# Substitutions in a minibinder against ribosomal protein L22

The target is 50S ribosomal protein L22 from Planctomycetota.

Target sequence: MAKKKQVNKTQAVKEYLKANPKAKNVEVVDALAKKGIKISNNYVSNIKTTHNKRRQAVRKVVAKGGIGIPEVKAALAFLKVVGSVKAATQALAVAQEIREIV

Starting binder sequence: SSLLELMKILVRGLKAFLEAERMATQQMMQQMMGGGDDDDDDDDDDLTELADDFFKYAKKQDKVQEKALKELDKIEKKLEKEEKKEKKN

Modelled complex:
């Protein structure tokens, strides 16, 4: 059985919106249809809403926590290197314990 | 010390992202009932990309995230105690 990589509709929408951040839902649907990717207006709307709510949540938490965007980027880079939230938490706990012994 | 400061930044940053994911999920559940057009003029692409990347890594571990938040809080408090001890010298 041949396993073919399917077109990721969500990723295609996200890539288009990254390049065209102010695109209306109809524009996204039309642009992807020209590439042979058929999606609904509601599909685009759900992705935009999810993205906006996540962006708002990060902004609120960053402002509340008294840290800046560069600090948040550093934490994300660390998470990407370690590979998971659990592993990152364990690494920090171990590092803290080592600091107490020394 | 620079290690203490780096660890504080990483702990606080990771806590901030875990809290942001919880907040976004709650807000998304409330918003899904309404539907409709969202008109958003916010052009902050750095924050957008950062949030999307973070939520990808946090996506499948709701209970692990809760435990991680509790452990990160404990680590943060220990680091703050060490900072006060260093300054009191």
């Amino acid at each position: 059985m041949a396993k073919k990589k399917q077109v990721n509709k969500t990723q295609a929408v996200k890539e288009y919106l990254k390049a065209n951040p102010k695109a209306k839902n109809v524009e996204v649907v039309d642009a992807l249809a020209k590439k042979g990717i058929k999606i609904s207006n509601n599909y685009v709307s759900n992705i935009k809403t999810t993205h906006n709510k996540r962006r708002q949540a990060v902004r609120k938490v960053v402002a509340k926590g008294g840290i800046g965007i560069p600090e948040v980027k550093a934490a994300l880079a660390f998470l990407k290197v370690v590979g998971s939230v659990k592993a990152a938490t364990q690494a920090l706990a171990v590092a803290q314990e080592i600091r107490e012994i020394v | 010390s620079s290690l203490l400061e780096l660890m504080k930044i990483l702990v606080r940053g990771l806590k901030a992202f875990l809290e942001a994911e919880r907040m976004a999920t709650q807000q998304m559940m409330q918003q899904m009932m309404g539907g409709g057009d969202d008109d958003d003029d916010d052009d902050d692409d750095d924050l957008t990309e950062l949030a999307d990347d973070f939520f990808k890594y946090a996506k499948k571990q709701d209970k692990v995230q809760e435990k991680a938040l509790k452990e990160l809080d404990k680590i943060e408090k220990k680091l703050e105690k060490e900072e006060k001890k260093e300054k009191k010298n």

Every structure and binding effect described here is computed, and none has been measured.

## The binder's central loop and first helix

Binder Gln31 grazes target Thr49 and Lys53, while binder Asp43, in the loop, has no steady contact. Should Gln31 to Asp with Asp43 to Tyr be a priority when choosing binders to make?

Not particularly; predicted binding is about unchanged. Asp31 forms a salt bridge with target Lys53, and Tyr43 meets target Leu17, Pro21 and His51, with a backbone hydrogen bond to Pro21. These additions bring no clear gain, so the starting sequence remains the working design.

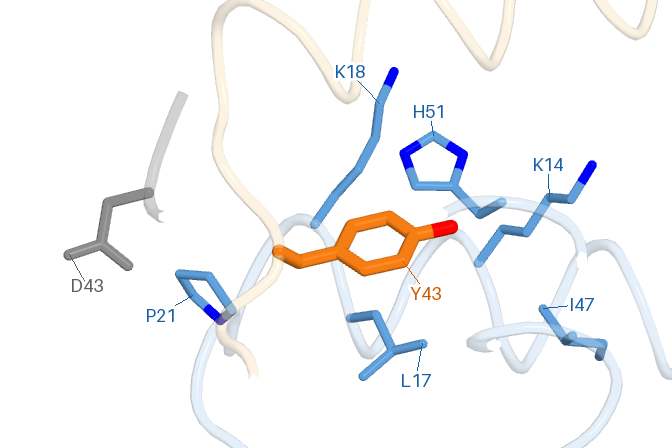
Asp43 to Tyr near target Leu17, Pro21 and His51, with the old binder overlaid on the new pose, the old side chain gray, the new one orange and target residues blue. Only one of the repeated predictions is pictured each time, with dashes for its possible hydrogen bonds; the text counts only contacts that most of the models share.

Binder Leu4 rests on target Arg99, and binder Gln27 on target Lys53. If built, would a design with Leu4 to Met and Gln27 to Asn beat the working design?

Probably not; they are predicted to be even. Met4, also nonpolar, keeps its contact. The shorter Asn27 loses its own, and binder Glu86 loses a salt bridge to target Arg99, at little apparent cost.

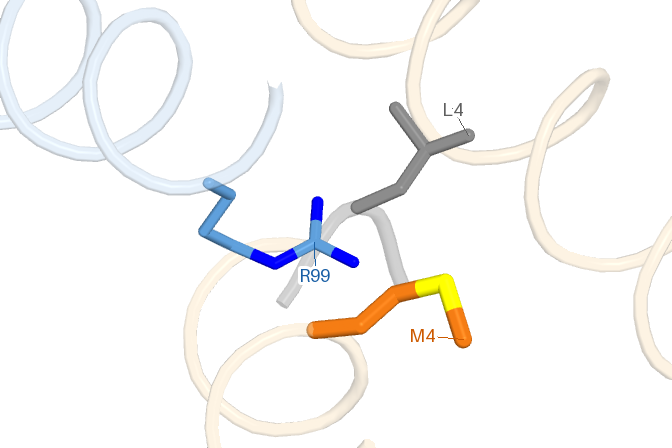
Leu4 to Met beside target Arg99.

Binder Ile9 touches target Glu71, and binder Phe55 lies against target Arg54. Does Ile9 to Val with Phe55 to Trp improve or worsen binding?

Neither; the prediction looks neutral. Both residues keep their partners, probably because each retains its chemical character. Elsewhere, binder Phe17 gains a contact while binder Ala20 and Met28 each lose one.

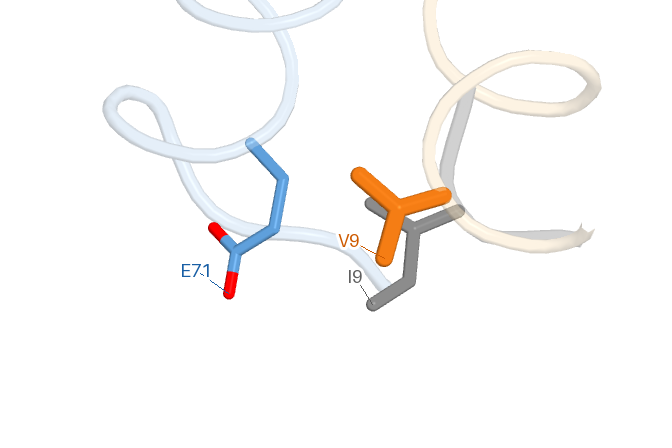
Ile9 to Val beside target Glu71.

Binder Leu10 sits among target Ala75, Phe78 and Leu92, and binder Phe17 against target Val58 and Val72. Would Leu10 to Asn with Phe17 to Tyr help or hurt the interaction?

It is predicted to hurt, and no reliable bound structure emerges. Both substitutions bring polar groups to nonpolar surfaces, where they may shed water without finding hydrogen-bond partners. Either could be responsible.

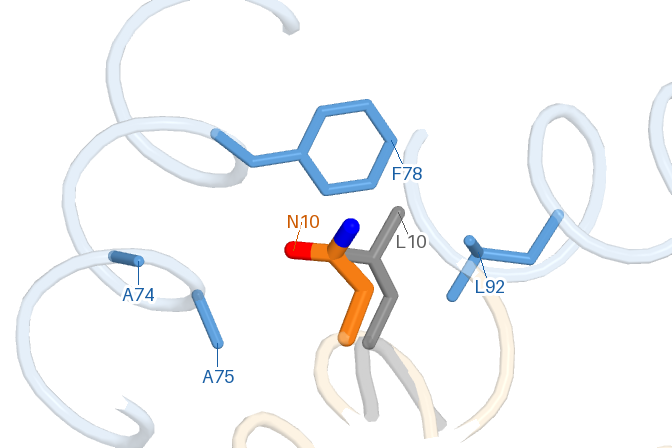
Leu10 to Asn with target Ala74, Ala75, Phe78 and Leu92.

## Contacts along both helices

Binder Ala24 touches target Arg54, and binder Leu50 lies on target Val72, Lys73 and Leu76. Does Ala24 to Val with Leu50 to Phe deserve priority?

Yes; predicted binding rises, and this becomes the working design. Val24 reaches target Lys53 as well as Arg54, and binder Gln31 gains a hydrogen bond to that lysine. Phe50 has no steady partner, however, so the contacts explain the gain only partly.

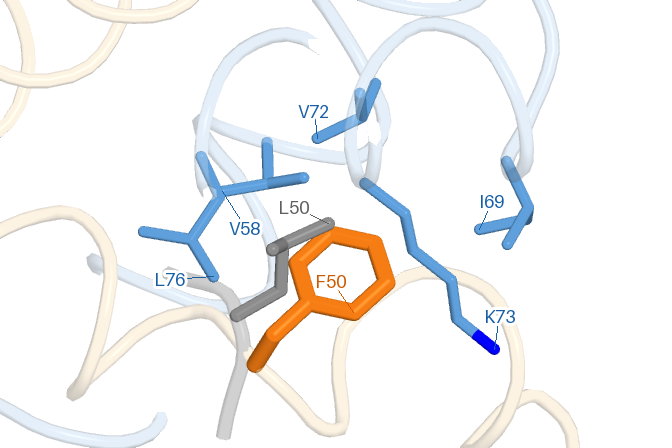
Leu50 to Phe with target Val58, Val72, Lys73 and Leu76.

Binder Asp38 has no lasting contact, and binder Ala68 only brushes target Val85 and Thr89. Would a design with Asp38 to Phe and Ala68 to Leu outdo the working design?

Probably not; the prediction is a tie. Phe38 finds no partner. The larger Leu68 settles against target Val85, Lys86 and Thr89, suggesting that there is room here but little reward for filling it.

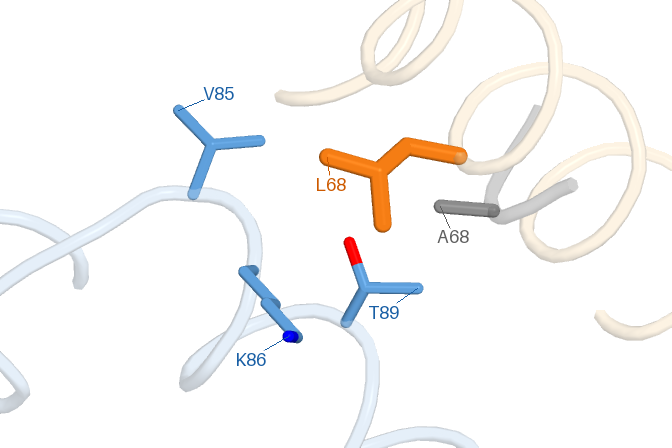
Ala68 to Leu with target Val85, Lys86 and Thr89.

Binder Leu10 now contacts target Ala74, Phe78 and Leu92, while binder Met23 covers target Ala57 and Val61. Is binding improved or worsened by Leu10 to Phe with Met23 to Gln?

It is predicted to worsen, with no dependable placement of the binder. Phenylalanine is nonpolar but may be too bulky for a site that fits leucine. Alternatively, the polar Gln23 may suit its nonpolar neighbors poorly.

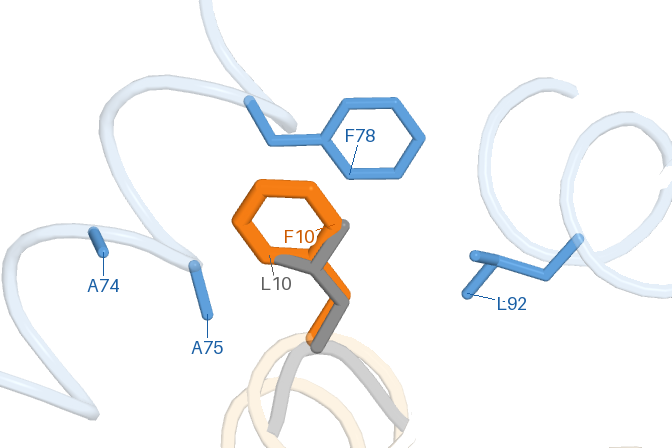
Leu10 to Phe with target Ala74, Phe78 and Leu92.

Binder Leu72 leans on target Thr89. Binder Glu82 hydrogen-bonds to target Gln96 and pairs with Arg99, close to the like-charged Glu100. Would Leu72 to Ile with Glu82 to Asp help or hurt?

It should hurt, by the prediction. Asp82 keeps both polar links, but Ile72 hardly reaches Thr89, and binder Ile75 loses target Gln96. Looser packing along the second helix is a plausible cause, and either substitution could produce it.

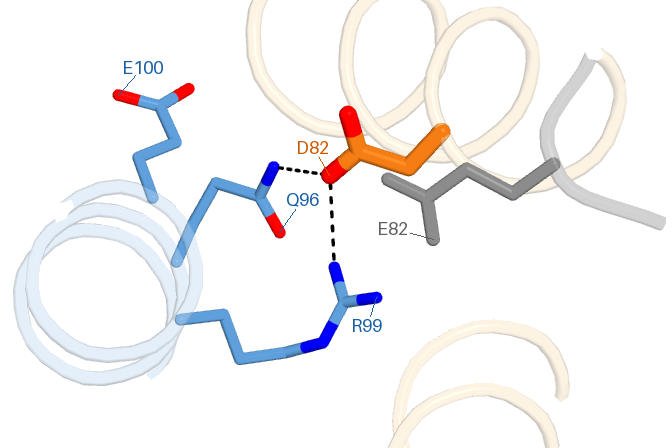
Glu82 to Asp with target Gln96, Arg99 and Glu100.

## Around target Phe78 and Gln96

Binder Leu10 occupies the patch around target Phe78, and binder Lys78 lies against target Gln96. Should Leu10 to Lys with Lys78 to Arg be prioritized?

No; predicted binding falls sharply, and the complex cannot be modelled with confidence. Arginine preserves lysine's charge, so the likelier culprit is Lys10, which would bring a charge into nonpolar surroundings.

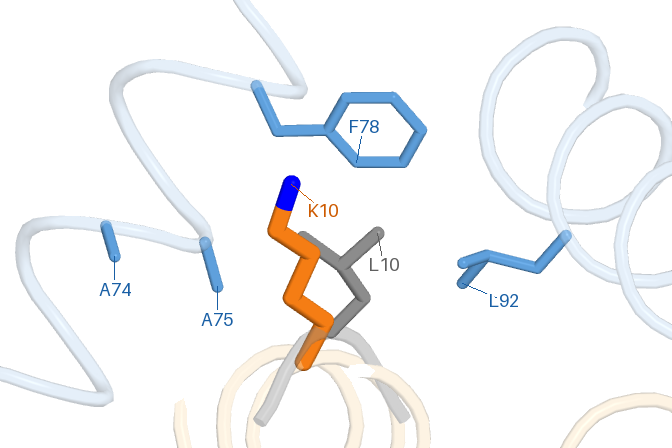
Leu10 to Lys with target Ala74, Phe78 and Leu92.

Binder Ile9 touches target Glu71, and neighboring Leu10 meets target Ala74, Phe78 and Leu92. Would a design with Ile9 to Leu and Leu10 to Asp beat the working design?

Probably not; it is predicted to fall short and has no reliable bound arrangement. Position 9 has already tolerated valine, which points toward Asp10. Every replacement of Leu10 accompanies a loss, suggesting that both shape and nonpolar character matter, although none is tested alone.

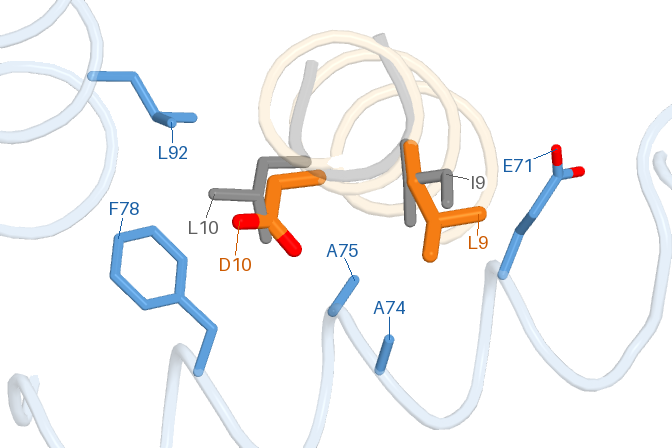
Ile9 to Leu and Leu10 to Asp with target Glu71, Ala74, Phe78 and Leu92.

Binder Met7 lies across target Ala95 and Gln96, and binder Glu86 forms a salt bridge with target Arg99. Does Met7 to Phe with Glu86 to Asn improve or worsen binding?

It worsens predicted binding and leaves the binder's position uncertain. A rigid ring may fit less well than flexible methionine. Asn86 also gives up a charge, though its salt bridge disappeared earlier without clear harm.

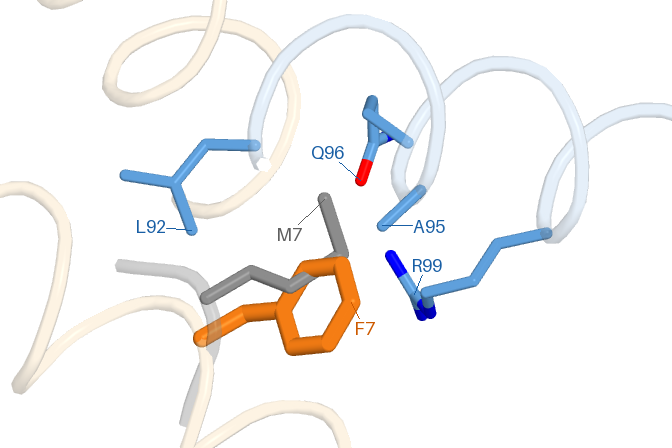
Met7 to Phe with target Leu92, Ala95, Gln96 and Arg99.

Binder Leu14 contacts target Phe78, and binder Glu19 contacts target Val61. Would Leu14 to Tyr with Glu19 to Ala help or hurt?

It is expected to hurt badly, and no trustworthy complex results. Tyrosine's ring and hydroxyl may crowd a largely nonpolar site, though the shortening at position 19 could contribute.

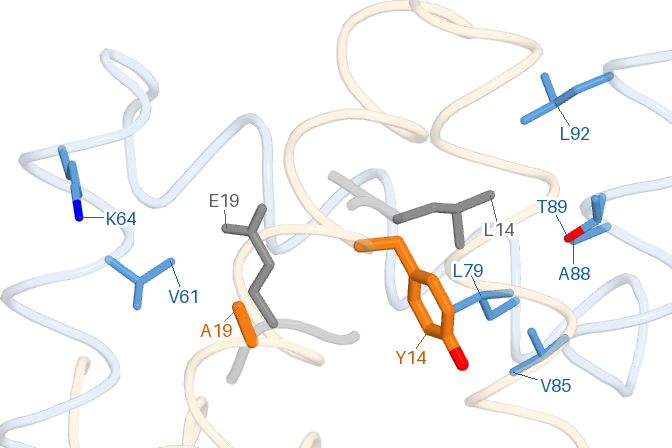
Leu14 to Tyr and Glu19 to Ala with target Val61, Leu79, Val85, Ala88 and Leu92.

## The second helix and the surface from target Tyr43 to Arg54

In the working design, binder Asp53 and Phe54 have no steady target contacts. Is Asp53 to Asn with Phe54 to Ser worth prioritizing?

Not especially; predicted binding stays level. Neither new residue engages the target, so there is probably little to lose by removing the charge or the ring.

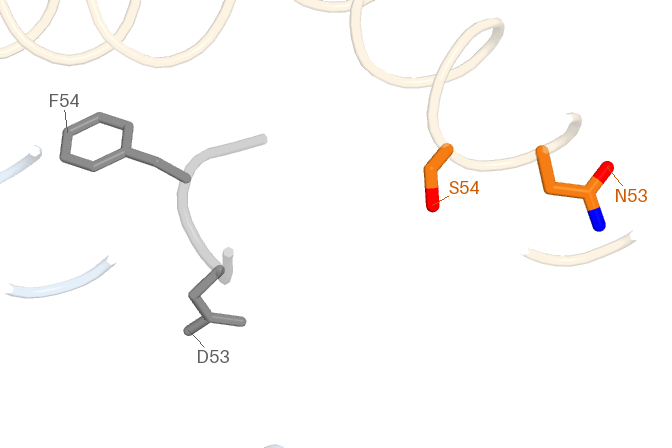
Asp53 to Asn and Phe54 to Ser, with the old binder overlaid on the new pose and no target residue close enough to draw.

Binder Gln65, like Phe54, lacks a steady partner. If built, would a design with Phe54 to Tyr and Gln65 to Asn beat the working design?

Most likely, yes; predicted binding improves, and both substitutions are kept. Tyr54 only grazes target Thr50, and Asn65 target Val85. Elsewhere, binder Glu49 gains a salt bridge to target Lys9, and binder Met28 meets target Lys53 as binder Gln31 loses its hydrogen bond there. The benefit may come indirectly, through a shift in fit.

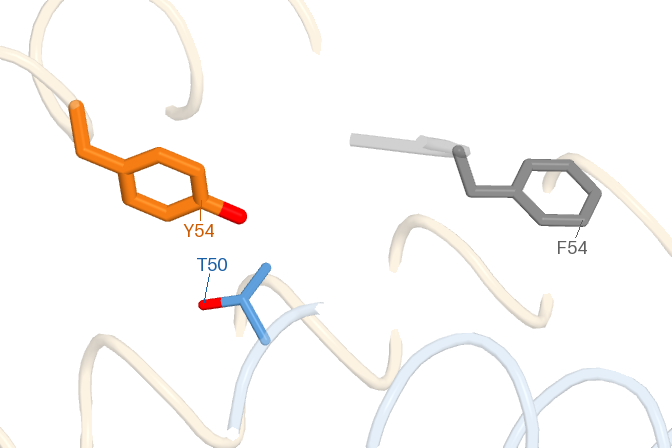
Phe54 to Tyr near target Thr50, with the old binder overlaid on the new pose.

Binder Val24 touches target Lys53 and Arg54, and binder Gln27 rests on the same lysine. Does Val24 to Ala with Gln27 to Asp improve or worsen binding?

It improves predicted binding and gives the next working design. Ala24, the starting residue, keeps both contacts, while Asp27 adds a salt bridge to Lys53. Binder Gln31 and Asp53 also gain hydrogen bonds, to target Lys53 and Tyr43 respectively. Charge pairing plausibly helps, since the similarly sized but neutral Asn27 made no steady contact.

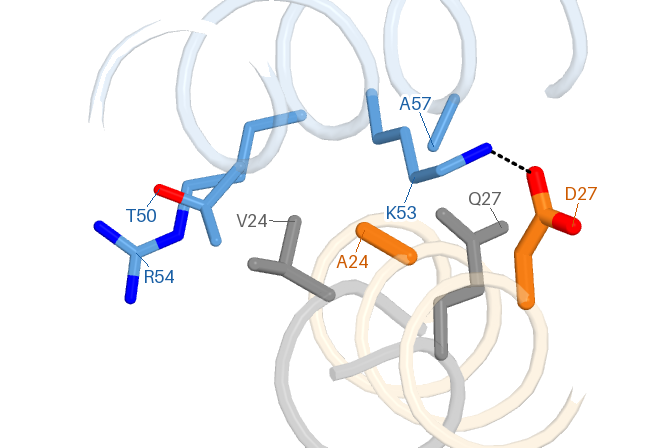
Val24 to Ala and Gln27 to Asp with target Thr50, Lys53, Arg54 and Ala57.

Binder Ile9 contacts target Glu71, while binder Asp53 now touches target Gln6 and hydrogen-bonds to Tyr43. Would Ile9 to Thr with Asp53 to Asn help or hurt?

Neither, according to the prediction. Thr9 keeps its contact, but Asn53 only brushes Tyr43. The lost hydrogen bond may matter little, or be offset by a new one from binder Asp46 to the backbone of target Ser40.

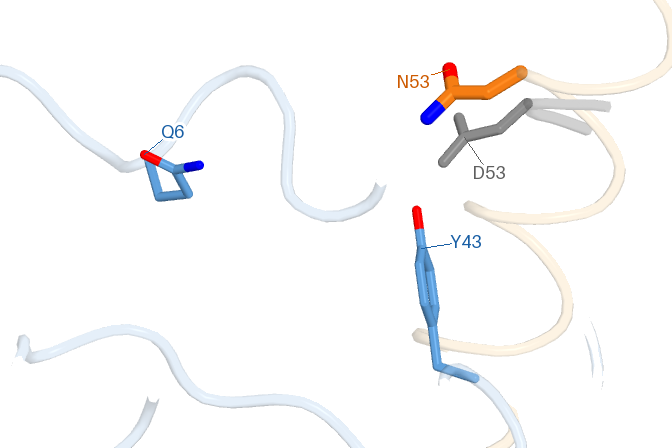
Asp53 to Asn with target Gln6 and Tyr43.

Binder Gln31 hydrogen-bonds to target Lys53, and binder Leu47 skims target Asn46. Should Gln31 to Tyr with Leu47 to Gln get priority?

Yes; predicted binding rises, and both join the working design. Tyr31 lies against target Thr49 and Lys53, while Gln47 still only skims Asn46. A ring covering lysine's hydrocarbon stem may offer more here than Gln31's hydrogen bond or the earlier Asp31's salt bridge, though Gln47 could share the credit.

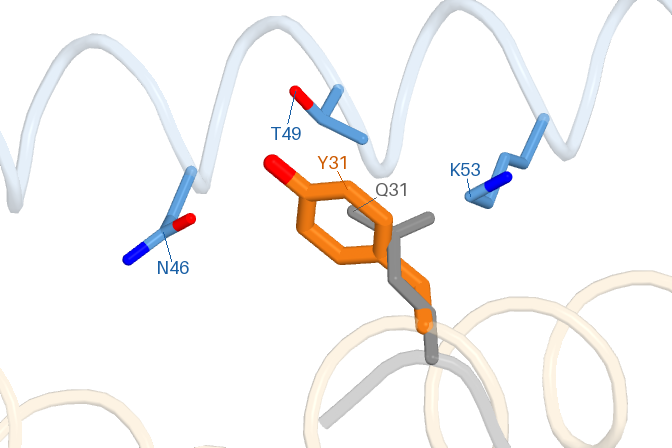
Gln31 to Tyr with target Asn46, Thr49 and Lys53.

Binder Asp53 hydrogen-bonds to target Tyr43, and binder Glu82 bonds with target Gln96 and Arg99 near Glu100. Would a design with Asp53 to Asn and Glu82 to Leu outperform the working design?

Probably not; they are predicted to be even. Asn53 loses its contact, and Leu82 lies against Arg99 and Glu100. Packing and relief from charge repulsion may offset the lost polar bonds.

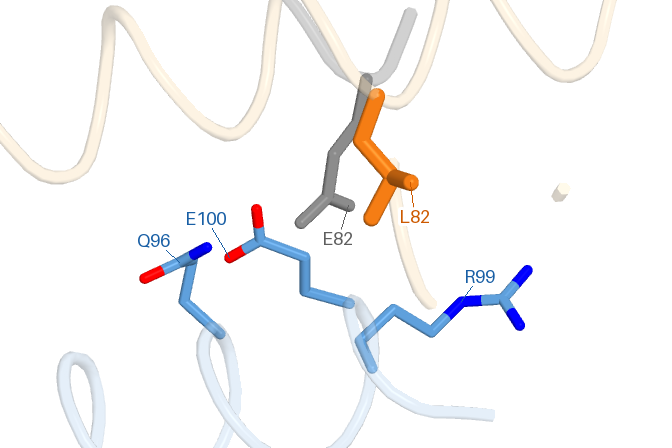
Glu82 to Leu with target Gln96, Arg99 and Glu100.

## The whole interface

The best design carries Gln27 to Asp, Gln31 to Tyr, Leu47 to Gln, Leu50 to Phe, Phe54 to Tyr and Gln65 to Asn. It is predicted to bind far better than the start, with a confidently modelled interface.

Final binder sequence: SSLLELMKILVRGLKAFLEAERMATQDMMQYMMGGGDDDDDDDDDDQTEFADDYFKYAKKQDKVNEKALKELDKIEKKLEKEEKKEKKN

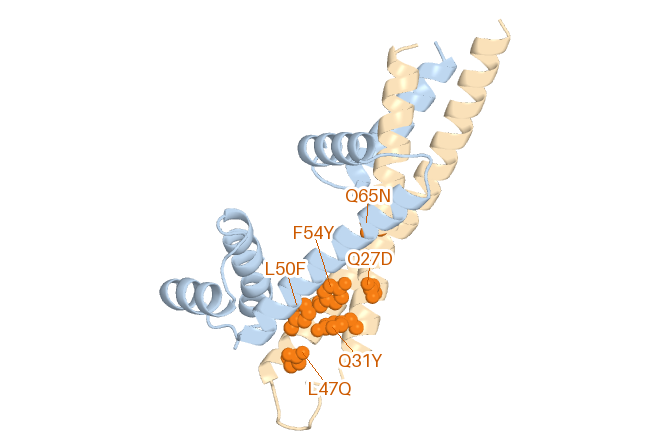
The final complex, with the target pale blue, the binder pale orange and side chains that differ from the start as orange spheres.

The predictions favor keeping the first helix's nonpolar face: binder Leu10 and Leu14 near target Phe78, Met7 by target Ala95, Phe17 by target Leu76 and Leu79, and Met23 by target Ala57. Designs with polar, charged or bulkier replacements there fare worse, though paired substitutions blur the blame.

Around target Lys53, they favor an acid at binder position 27 and an aromatic ring at 31, with alanine sufficient at 24. On the second helix, they favor keeping Leu72 against target Thr89, and Phe50, which ends up against target Tyr43, Asn46 and Ile47. Binder positions 9 and 53 are more forgiving, and 82 accepts glutamate or leucine. Above all, the predictions favor avoiding charge or extra bulk near target Phe78.